Substitutions in a nanobody directed at A-type ATP synthase subunit F

The target was subunit F of the A-type ATP synthase from Methanopyri, possibly a single domain of it. Its site was a largely hydrophobic surface formed by strands, helices and adjoining loops.

Target sequence: MYKIAAIVDGRVAAGFRLAGVRAFEADRVDPEEKLKELASDPEIGVIVLDEEVMEKVKDVVEEIQREKLAEGKATPIFVSVPGPEGPKEELEIDEIVRRAIGVKIDLEKVER

Starting nanobody (VHH) sequence: EVQLVESGGGLVQAGGSLRLSCVASGITFGLLAMAWYRQPPGNERDWVATIIGDYTQYADSVKGRFTVSRDNAKNTLYLQMNSLEPEDTATYYCWDILSQIWGQGTLVTVSS

Structure prediction before any mutation:
Amino acid sequence: MYKIAAIVDGRVAAGFRLAGVRAFEADRVDPEEKLKELASDPEIGVIVLDEEVMEKVKDVVEEIQREKLAEGKATPIFVSVPGPEGPKEELEIDEIVRRAIGVKIDLEKVER
Amino acid sequence: EVQLVESGGGLVQAGGSLRLSCVASGITFGLLAMAWYRQPPGNERDWVATIIGDYTQYADSVKGRFTVSRDNAKNTLYLQMNSLEPEDTATYYCWDILSQIWGQGTLVTVSS
Repeated sequence: MYKIAAIVDGRVAAGFRLAGVRAFEADRVDPEEKLKELASDPEIGVIVLDEEVMEKVKDVVEEIQREKLAEGKATPIFVSVPGPEGPKEELEIDEIVRRAIGVKIDLEKVER
Repeated sequence: EVQLVESGGGLVQAGGSLRLSCVASGITFGLLAMAWYRQPPGNERDWVATIIGDYTQYADSVKGRFTVSRDNAKNTLYLQMNSLEPEDTATYYCWDILSQIWGQGTLVTVSS
């Protein structure tokens, strides 16, 4: 089982902490620097980012994912969650989950 | 509007098993980030287990005995509780981390 960390909006960070997640508020840390720190921690297997944070750190996420591929590692795994405004009613539940856990790099952009 | 309804609680003898269900309705995050809590009589709520995407974490007191799972097709979160002990007696709540909505709770009583 992997330990889970999160970089998310402050409105939900406390909830993640109560749920046993190492949660950081996106406006109280440098999200790129914190992300690199968490990705280097061997005890952290899952990193949760809300959609707003994901936009800010997408280049770092892609770099980490390329390094994982090059080194043959399975972790960290990124999970993208909706922001505090929530999902729209029209989305199927399977679709919401697939989008959240389907964060992947574009393999055609990886030159090694 | 999100609503969570737990069920499956009841009276069980020590060593027994129960499976709790949490059915979500309304606009949801697809049960993407959920937790189980419990509140023993006269005590505060204690964290039990968390599921985010397909990744889980458990409190030390239940690790190896409890398993959380999700059925996306049924919009239902489960808590399988095995090897129950009297100390597991509590009202069990599911909690949607992202919407910050609690269920109403289901009572589990474990007798010696």

All structures and effects on binding were computed, and none was tested by experiment. Residues were numbered sequentially along each chain, without an antibody numbering scheme. Each variant was built from and compared with the parent sequence, meaning the best design up to that point.

The first variant, Y55G, removed a side chain in the binder's CDR2 loop that lay against target Val46, Ile77 and Val79. It was expected to be a much weaker binder, and no reliable complex emerged. Glycine probably left this hydrophobic strand surface uncovered and made the loop more flexible.

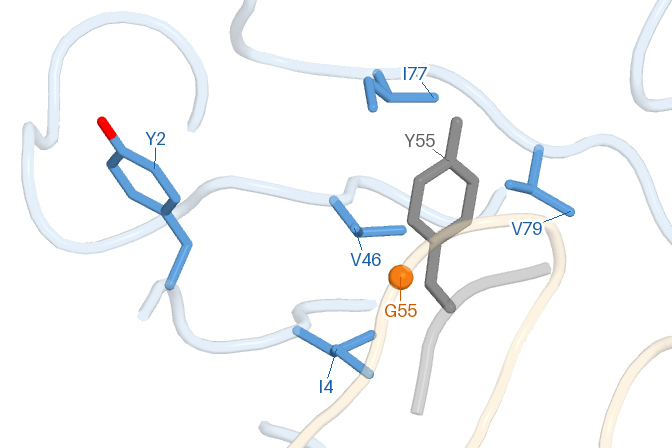
Y55G near target Val46, Ile77 and Val79, with the old side chain gray, the new residue orange and target residues blue. Each close-up shows one of several predicted models, with close polar atoms joined by dashes; the text goes by what most predictions agree on, which may be fewer bonds.

D54V, T56I and Q57Y were combined in CDR2. Binder Asp54 and Thr56 had only grazed target Ile101 and Met1, respectively, while Gln57 touched target Ile4 and hydrogen-bonded to the backbone of Ile4 and Gly20. The variant badly underperformed in silico and could not be placed with confidence. A bulky ring at position 57 may have fitted poorly, but no single substitution could be blamed.

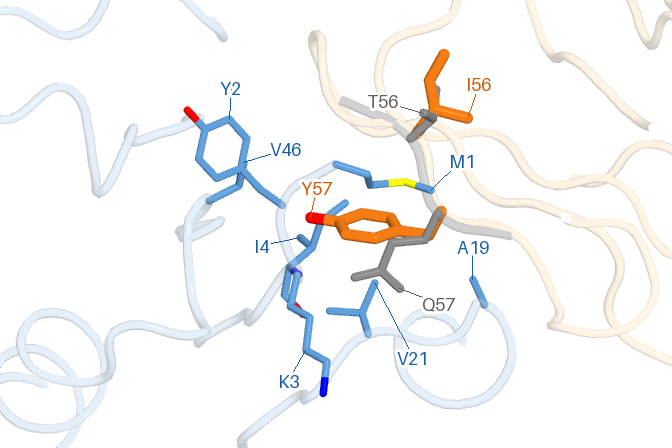
Q57Y and T56I, overlaid on the parent's pose, near target Met1, Tyr2 and Ile4.

F29Y, A33V and Q57I came next. In CDR1, Phe29 rested on target Pro82, Gly86 and Pro87, and Ala33 had no consistent partner, while Gln57 in CDR2 made its hydrogen bonds to the target backbone. The set was expected to enhance affinity and became the parent sequence. Tyr29 kept the same partners, Val33 reached target Phe16 and Val81, and Ile57 lay against Ile4 and Gly20. Added hydrophobic packing may have outweighed the hydrogen bonds lost from position 57, from binder Asn72 to target Asp94, and from binder Gln100 to target Arg11. The individual contributions were not separated.

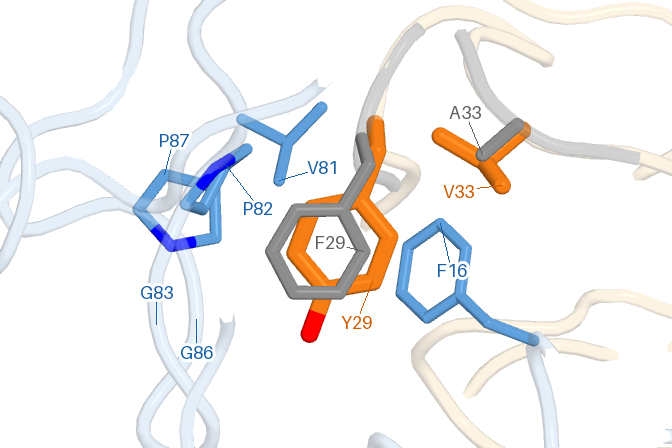
F29Y and A33V beside target Phe16, Val81, Pro82, Gly86 and Pro87.

I97P replaced a CDR3 isoleucine that covered Gly15, Phe16 and Ala19 on a target helix. It was predicted to be very harmful, and the binding orientation became uncertain. Proline restricts the backbone and lacks an amide hydrogen, so it may have distorted the loop as well as removing packing.

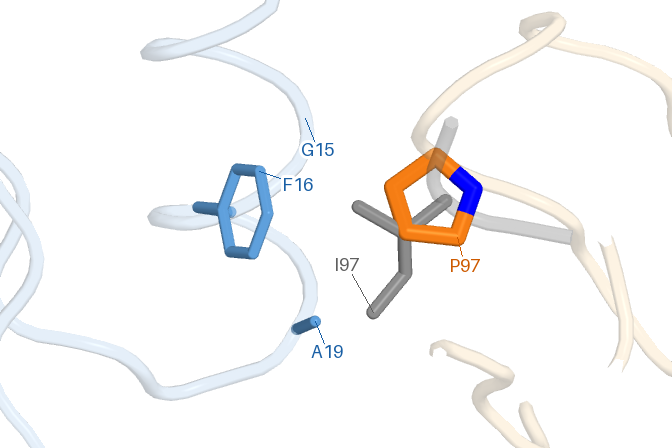
I97P beside target Gly15, Phe16 and Ala19.

L32F enlarged a CDR1 residue in contact with target Val81 and Ala100. This was predicted to diminish binding sharply. There was no trustworthy complex to inspect, though a rigid ring might not have fitted the space that leucine occupied.

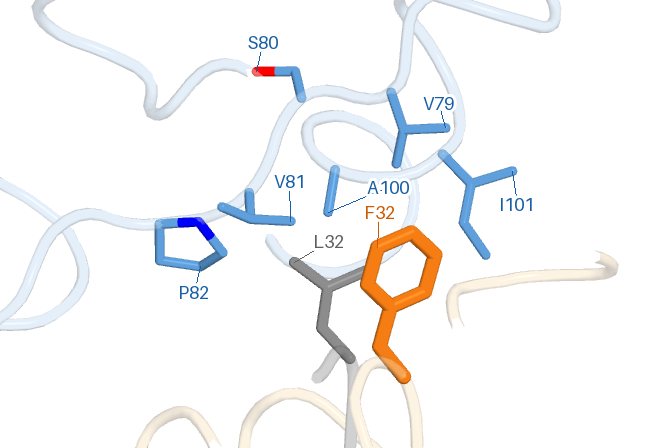
L32F near target Val81, Pro82 and Ala100.

V33L, T56S and I57F were tried together. Binder Val33 touched target Phe16 and Val81, the Thr56 backbone hydrogen-bonded to target Tyr2, and Ile57 met target Ile4 and Gly20. A far weaker binder was expected, with no dependable placement. Crowding at position 33 or 57 was plausible but unproven.

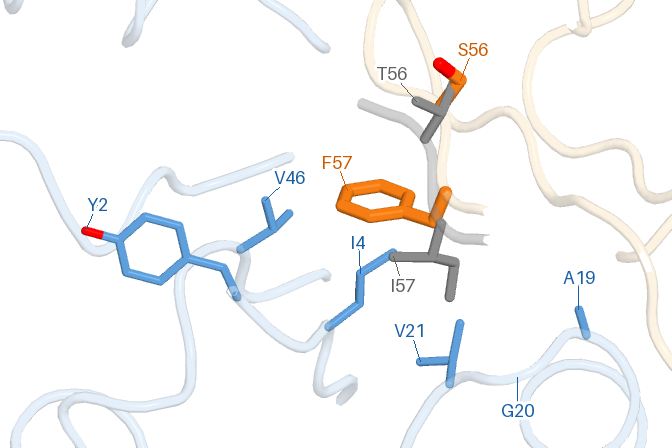
I57F and T56S near target Tyr2, Ile4 and Gly20.

Y55M put a flexible chain in place of the binder ring that now spanned target Tyr2, Val46, Ile77 and Val79. It was expected to reduce affinity greatly and gave no convincing complex. Hydrophobicity alone seemed insufficient at this position.

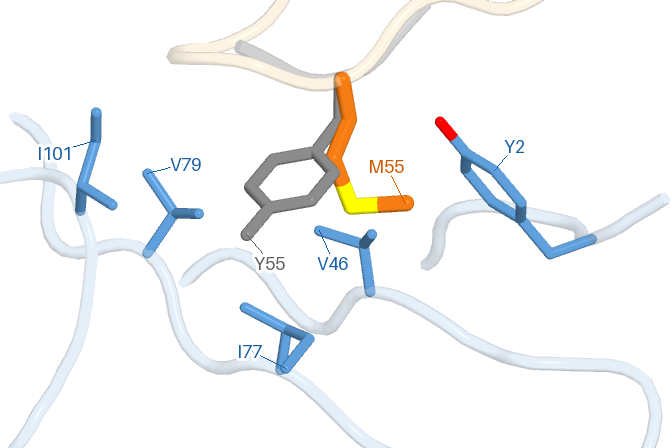
Y55M, overlaid on the parent's pose, near target Tyr2, Val46, Ile77 and Val79.

L98F altered the CDR3 leucine that leaned on target Phe16 and Pro82. The variant underperformed by a wide margin in silico, and its position on the target was unresolved. As at binder position 32, the space may have suited a branched aliphatic chain better than a ring.

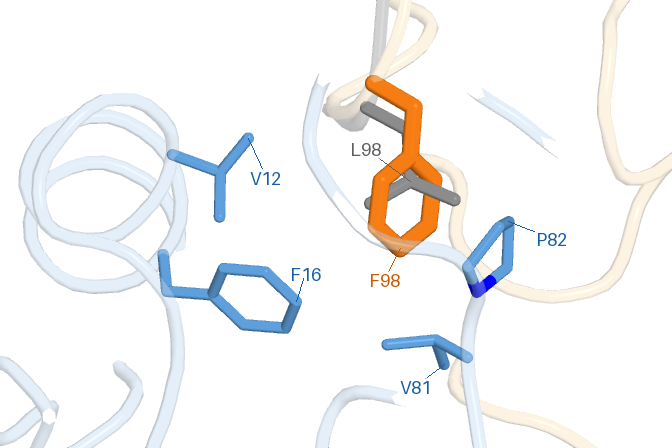
L98F among target Val12, Phe16, Val81 and Pro82.

G53S added a small side chain at a CDR2 position with no persistent target contact. It was predicted to be helpful and was carried into the parent sequence. Ser53 touched target Val79, although binder Tyr29 lost target Gly86 and binder Leu32 lost Ala100. Serine may have filled a small gap or steadied the loop.

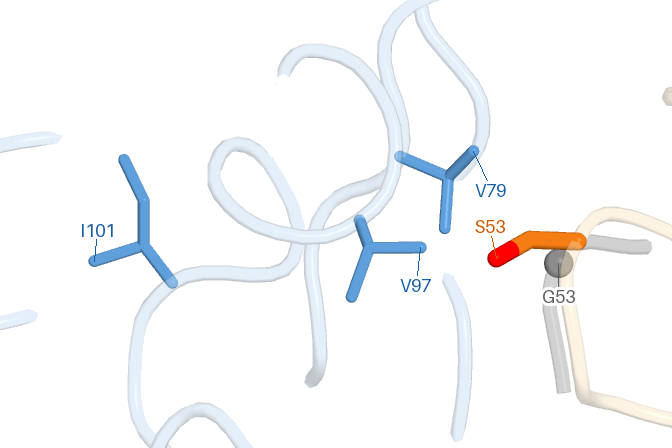
G53S near target Val79, Val97 and Ile101.

Y55F removed only the hydroxyl from the binder ring lying on target Tyr2, Val46, Ile77 and Val79. It was predicted to be harmless but offered no gain, so tyrosine stayed. Phe55 kept the same partners, while binder Leu32 lost contact with target Ile96. The ring therefore appeared to matter more than its hydroxyl.

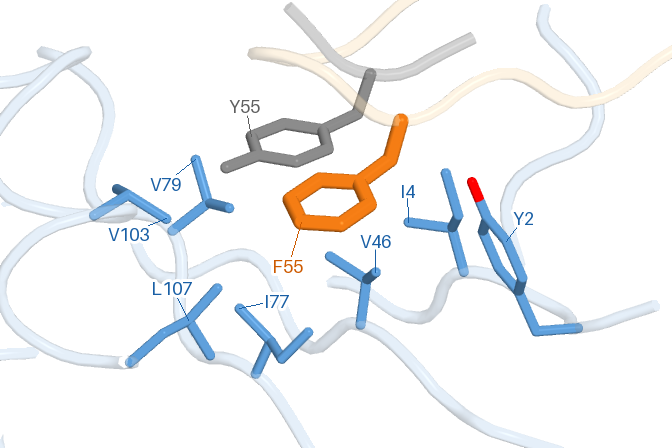
Y55F against target Tyr2, Val46, Ile77 and Val79.

I57K introduced a charge where the binder met target Ile4 and Gly20. A large reduction in affinity was expected. Lys57 still touched Ile4 and hydrogen-bonded to the target Tyr2 backbone, and binder Ile52 gained target Val79. However, binder Trp47, Thr50 and Ile52 lost their packing against target Gly20, Ala19 and Phe16, respectively. The new hydrogen bond apparently could not repay this loosening.

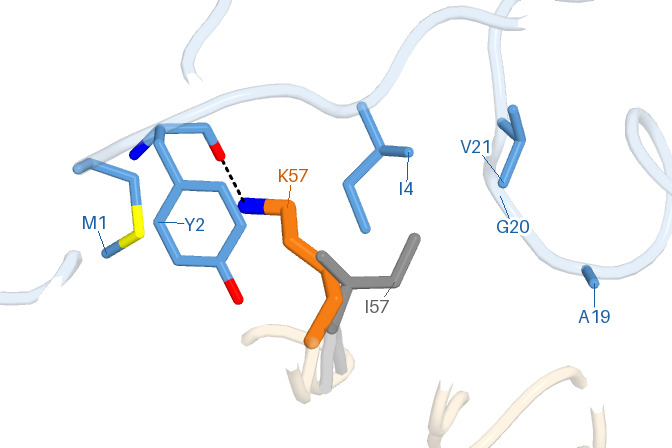
I57K near target Tyr2, Ile4, Ala19 and Gly20.

V33Y placed a large aromatic residue where the binder's valine touched target Phe16. It was predicted to diminish binding severely. Tyr33 met target Val81 and Pro82 instead, and binder Leu32 lost Val81, suggesting that the ring had displaced its neighbor.

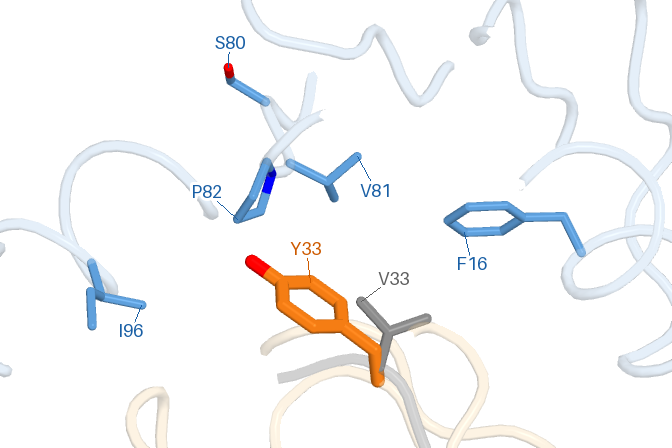
V33Y near target Phe16, Val81 and Pro82.

Y29R, Y55F and I57R were combined. Binder Tyr29 had rested on target Pro82, Tyr55 on the strand patch around Val46, and Ile57 on Ile4 and Gly20. In silico, the variant greatly underperformed the parent sequence. Arg29 kept Pro82 and formed a salt bridge with target Glu85, and Phe55 kept its partners, but Arg57 retained only Ile4. The nanobody shifted, and its Leu32 lost target Val81 and Ile96. Since Y55F alone had been neutral, one or both arginines were the likelier cause.

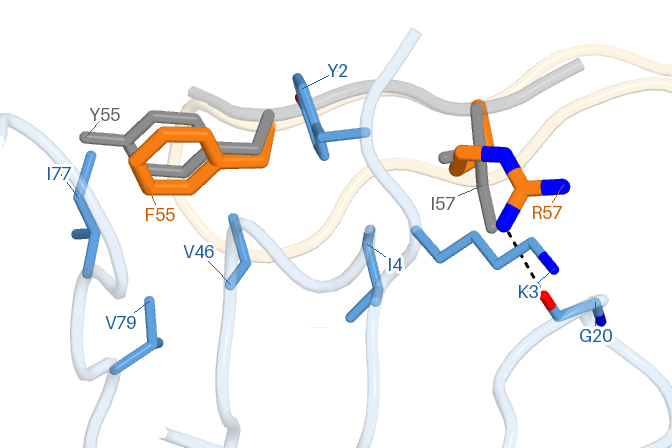
Y55F and I57R near target Ile4, Gly20, Val46 and Val79.

Q100D changed a CDR3 glutamine that, in this parent sequence, again hydrogen-bonded to the backbone of target Arg11. It was predicted to boost binding greatly and was kept. Asp100 had no stable target contact, while binder Tyr29 regained target Gly86 and Leu32 regained target Ala100. Attraction between the new negative charge and Arg11 was conceivable, but the contacts did not explain so large a gain.

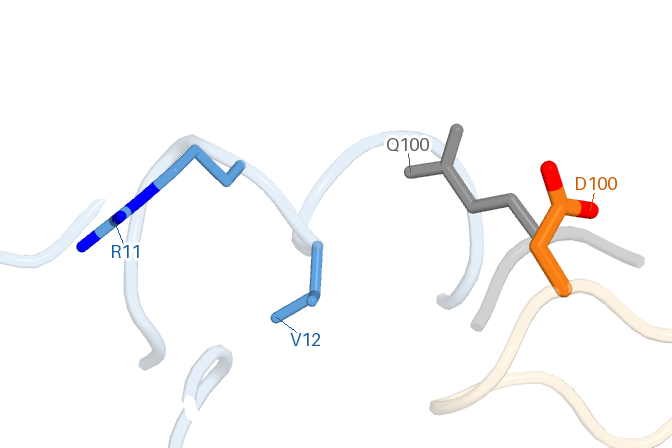
Q100D near target Arg11 and Val12.

V33I, I52V and S53G were made together. Binder Val33 touched target Phe16 and Val81, Ile52 sat against Ile4, Phe16 and Val48, and Ser53 now only brushed Val79, Ala100 and Ile101. The combination was predicted to be very harmful. Ile33 kept only Phe16, Val52 held Ile4 but traded Phe16 and Val48 for Val79, and Gly53 merely grazed Ile101. Binder Leu32 also lost Val81, and Thr56 lost its hydrogen bond to target Tyr2. The central packing seemed to fit less well, though no one substitution could be held responsible.

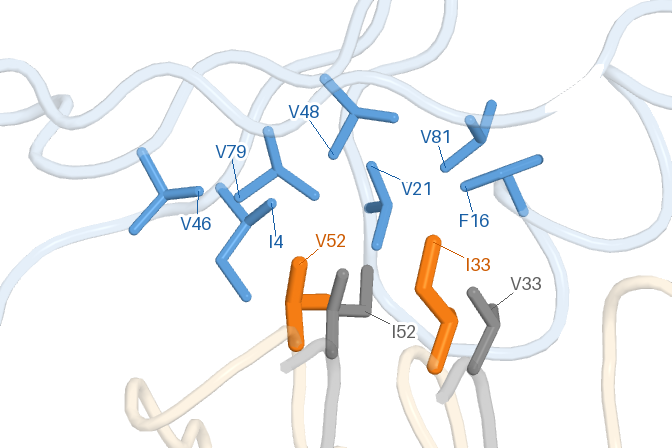
I52V and V33I among target Ile4, Phe16, Val48, Val79 and Val81.

S53V replaced the binder serine lying lightly against target Val79, Ala100 and Ile101. The result was expected to be a much weaker binder. Val53 pressed against Val79, but binder Leu32 lost target Val81. A branched side chain may have been too bulky for a spot that accepted serine, or may have strained the loop.

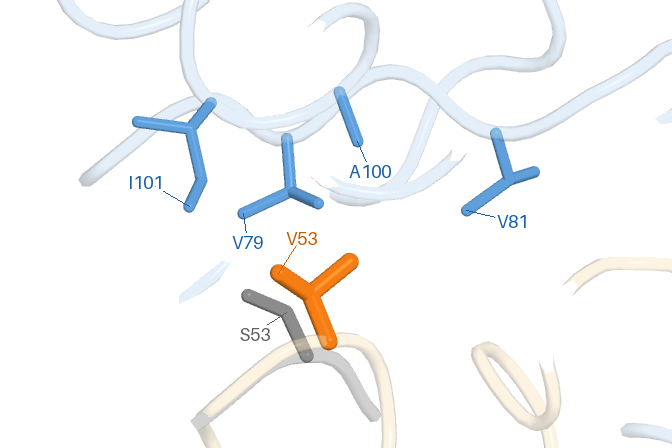
S53V near target Val79, Val81, Ala100 and Ile101.

Y55I exchanged the binder ring on target Tyr2, Val46, Ile77 and Val79 for a branched chain. It was expected to reduce affinity. Ile55 touched only target Val46 and Leu107, binder Tyr37 lost its packing on target Leu18, and the hydrogen bond from binder Thr56 to Tyr2 disappeared. Again, a broad aromatic face seemed best suited to this patch.

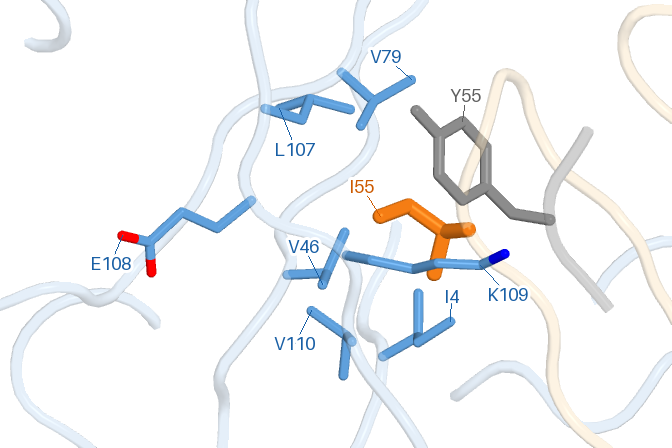
Y55I near target Val46, Val79 and Leu107.

G30R added a long, charged side chain at a CDR1 position that skimmed target Ile93 and Val97. Predicted binding was essentially unchanged, and glycine was retained. Arg30 only grazed Ile93, and binder Leu32 lost target Ala100. The position probably lay too near the rim for arginine to matter much.

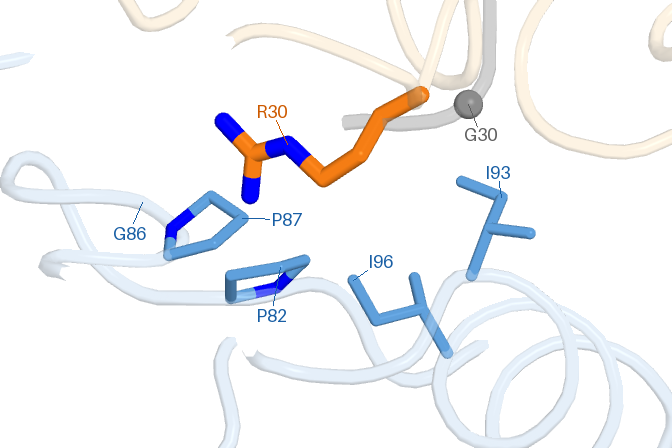
G30R near target Pro87, Ile93 and Ile96.

The best design carried F29Y, A33V, G53S, Q57I and Q100D. It had a confidently modeled interface and was expected to be a much stronger binder than the starting nanobody.

Final sequence: EVQLVESGGGLVQAGGSLRLSCVASGITYGLLVMAWYRQPPGNERDWVATIISDYTIYADSVKGRFTVSRDNAKNTLYLQMNSLEPEDTATYYCWDILSDIWGQGTLVTVSS

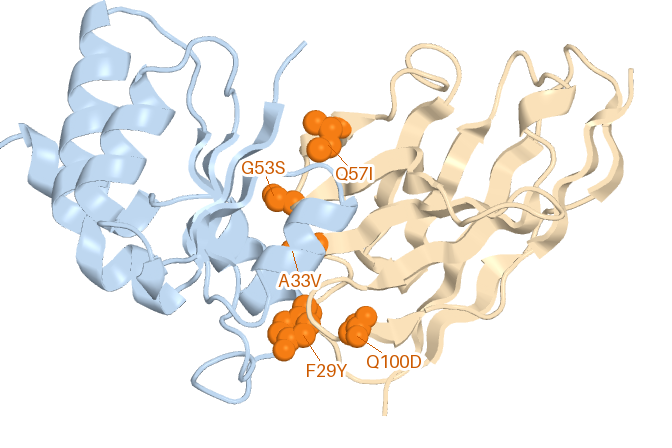
The final complex, with the target pale blue, the binder pale orange and side chains that differ from the start as orange spheres.

Overall, the predictions favored a closely fitted hydrophobic face. Against the target's strands, they favored an aromatic ring, tyrosine or phenylalanine, at binder position 55 and a small serine at 53, alongside isoleucines at 52 and 57. Around target Phe16, Ala19 and Val81, they favored the moderate aliphatic side chains of binder Leu32, Val33, Ile97 and Leu98, with Tyr29 resting on the target's Pro82 loop. Aspartate was preferred to glutamine at binder position 100, for reasons that remained unclear. Binder Tyr37, Trp47 and Thr50 hydrogen-bonded to the backbone of target Leu18 or Ala19, and Trp95 lay on the same helix, but these were never varied.

The predictions disfavored aromatic residues at binder positions 32, 33 and 98, proline at 97, valine at 53, positive charge at 57 and loss of the ring at 55. Variants that gained a hydrogen bond or salt bridge while losing hydrophobic packing were predicted to bind more weakly.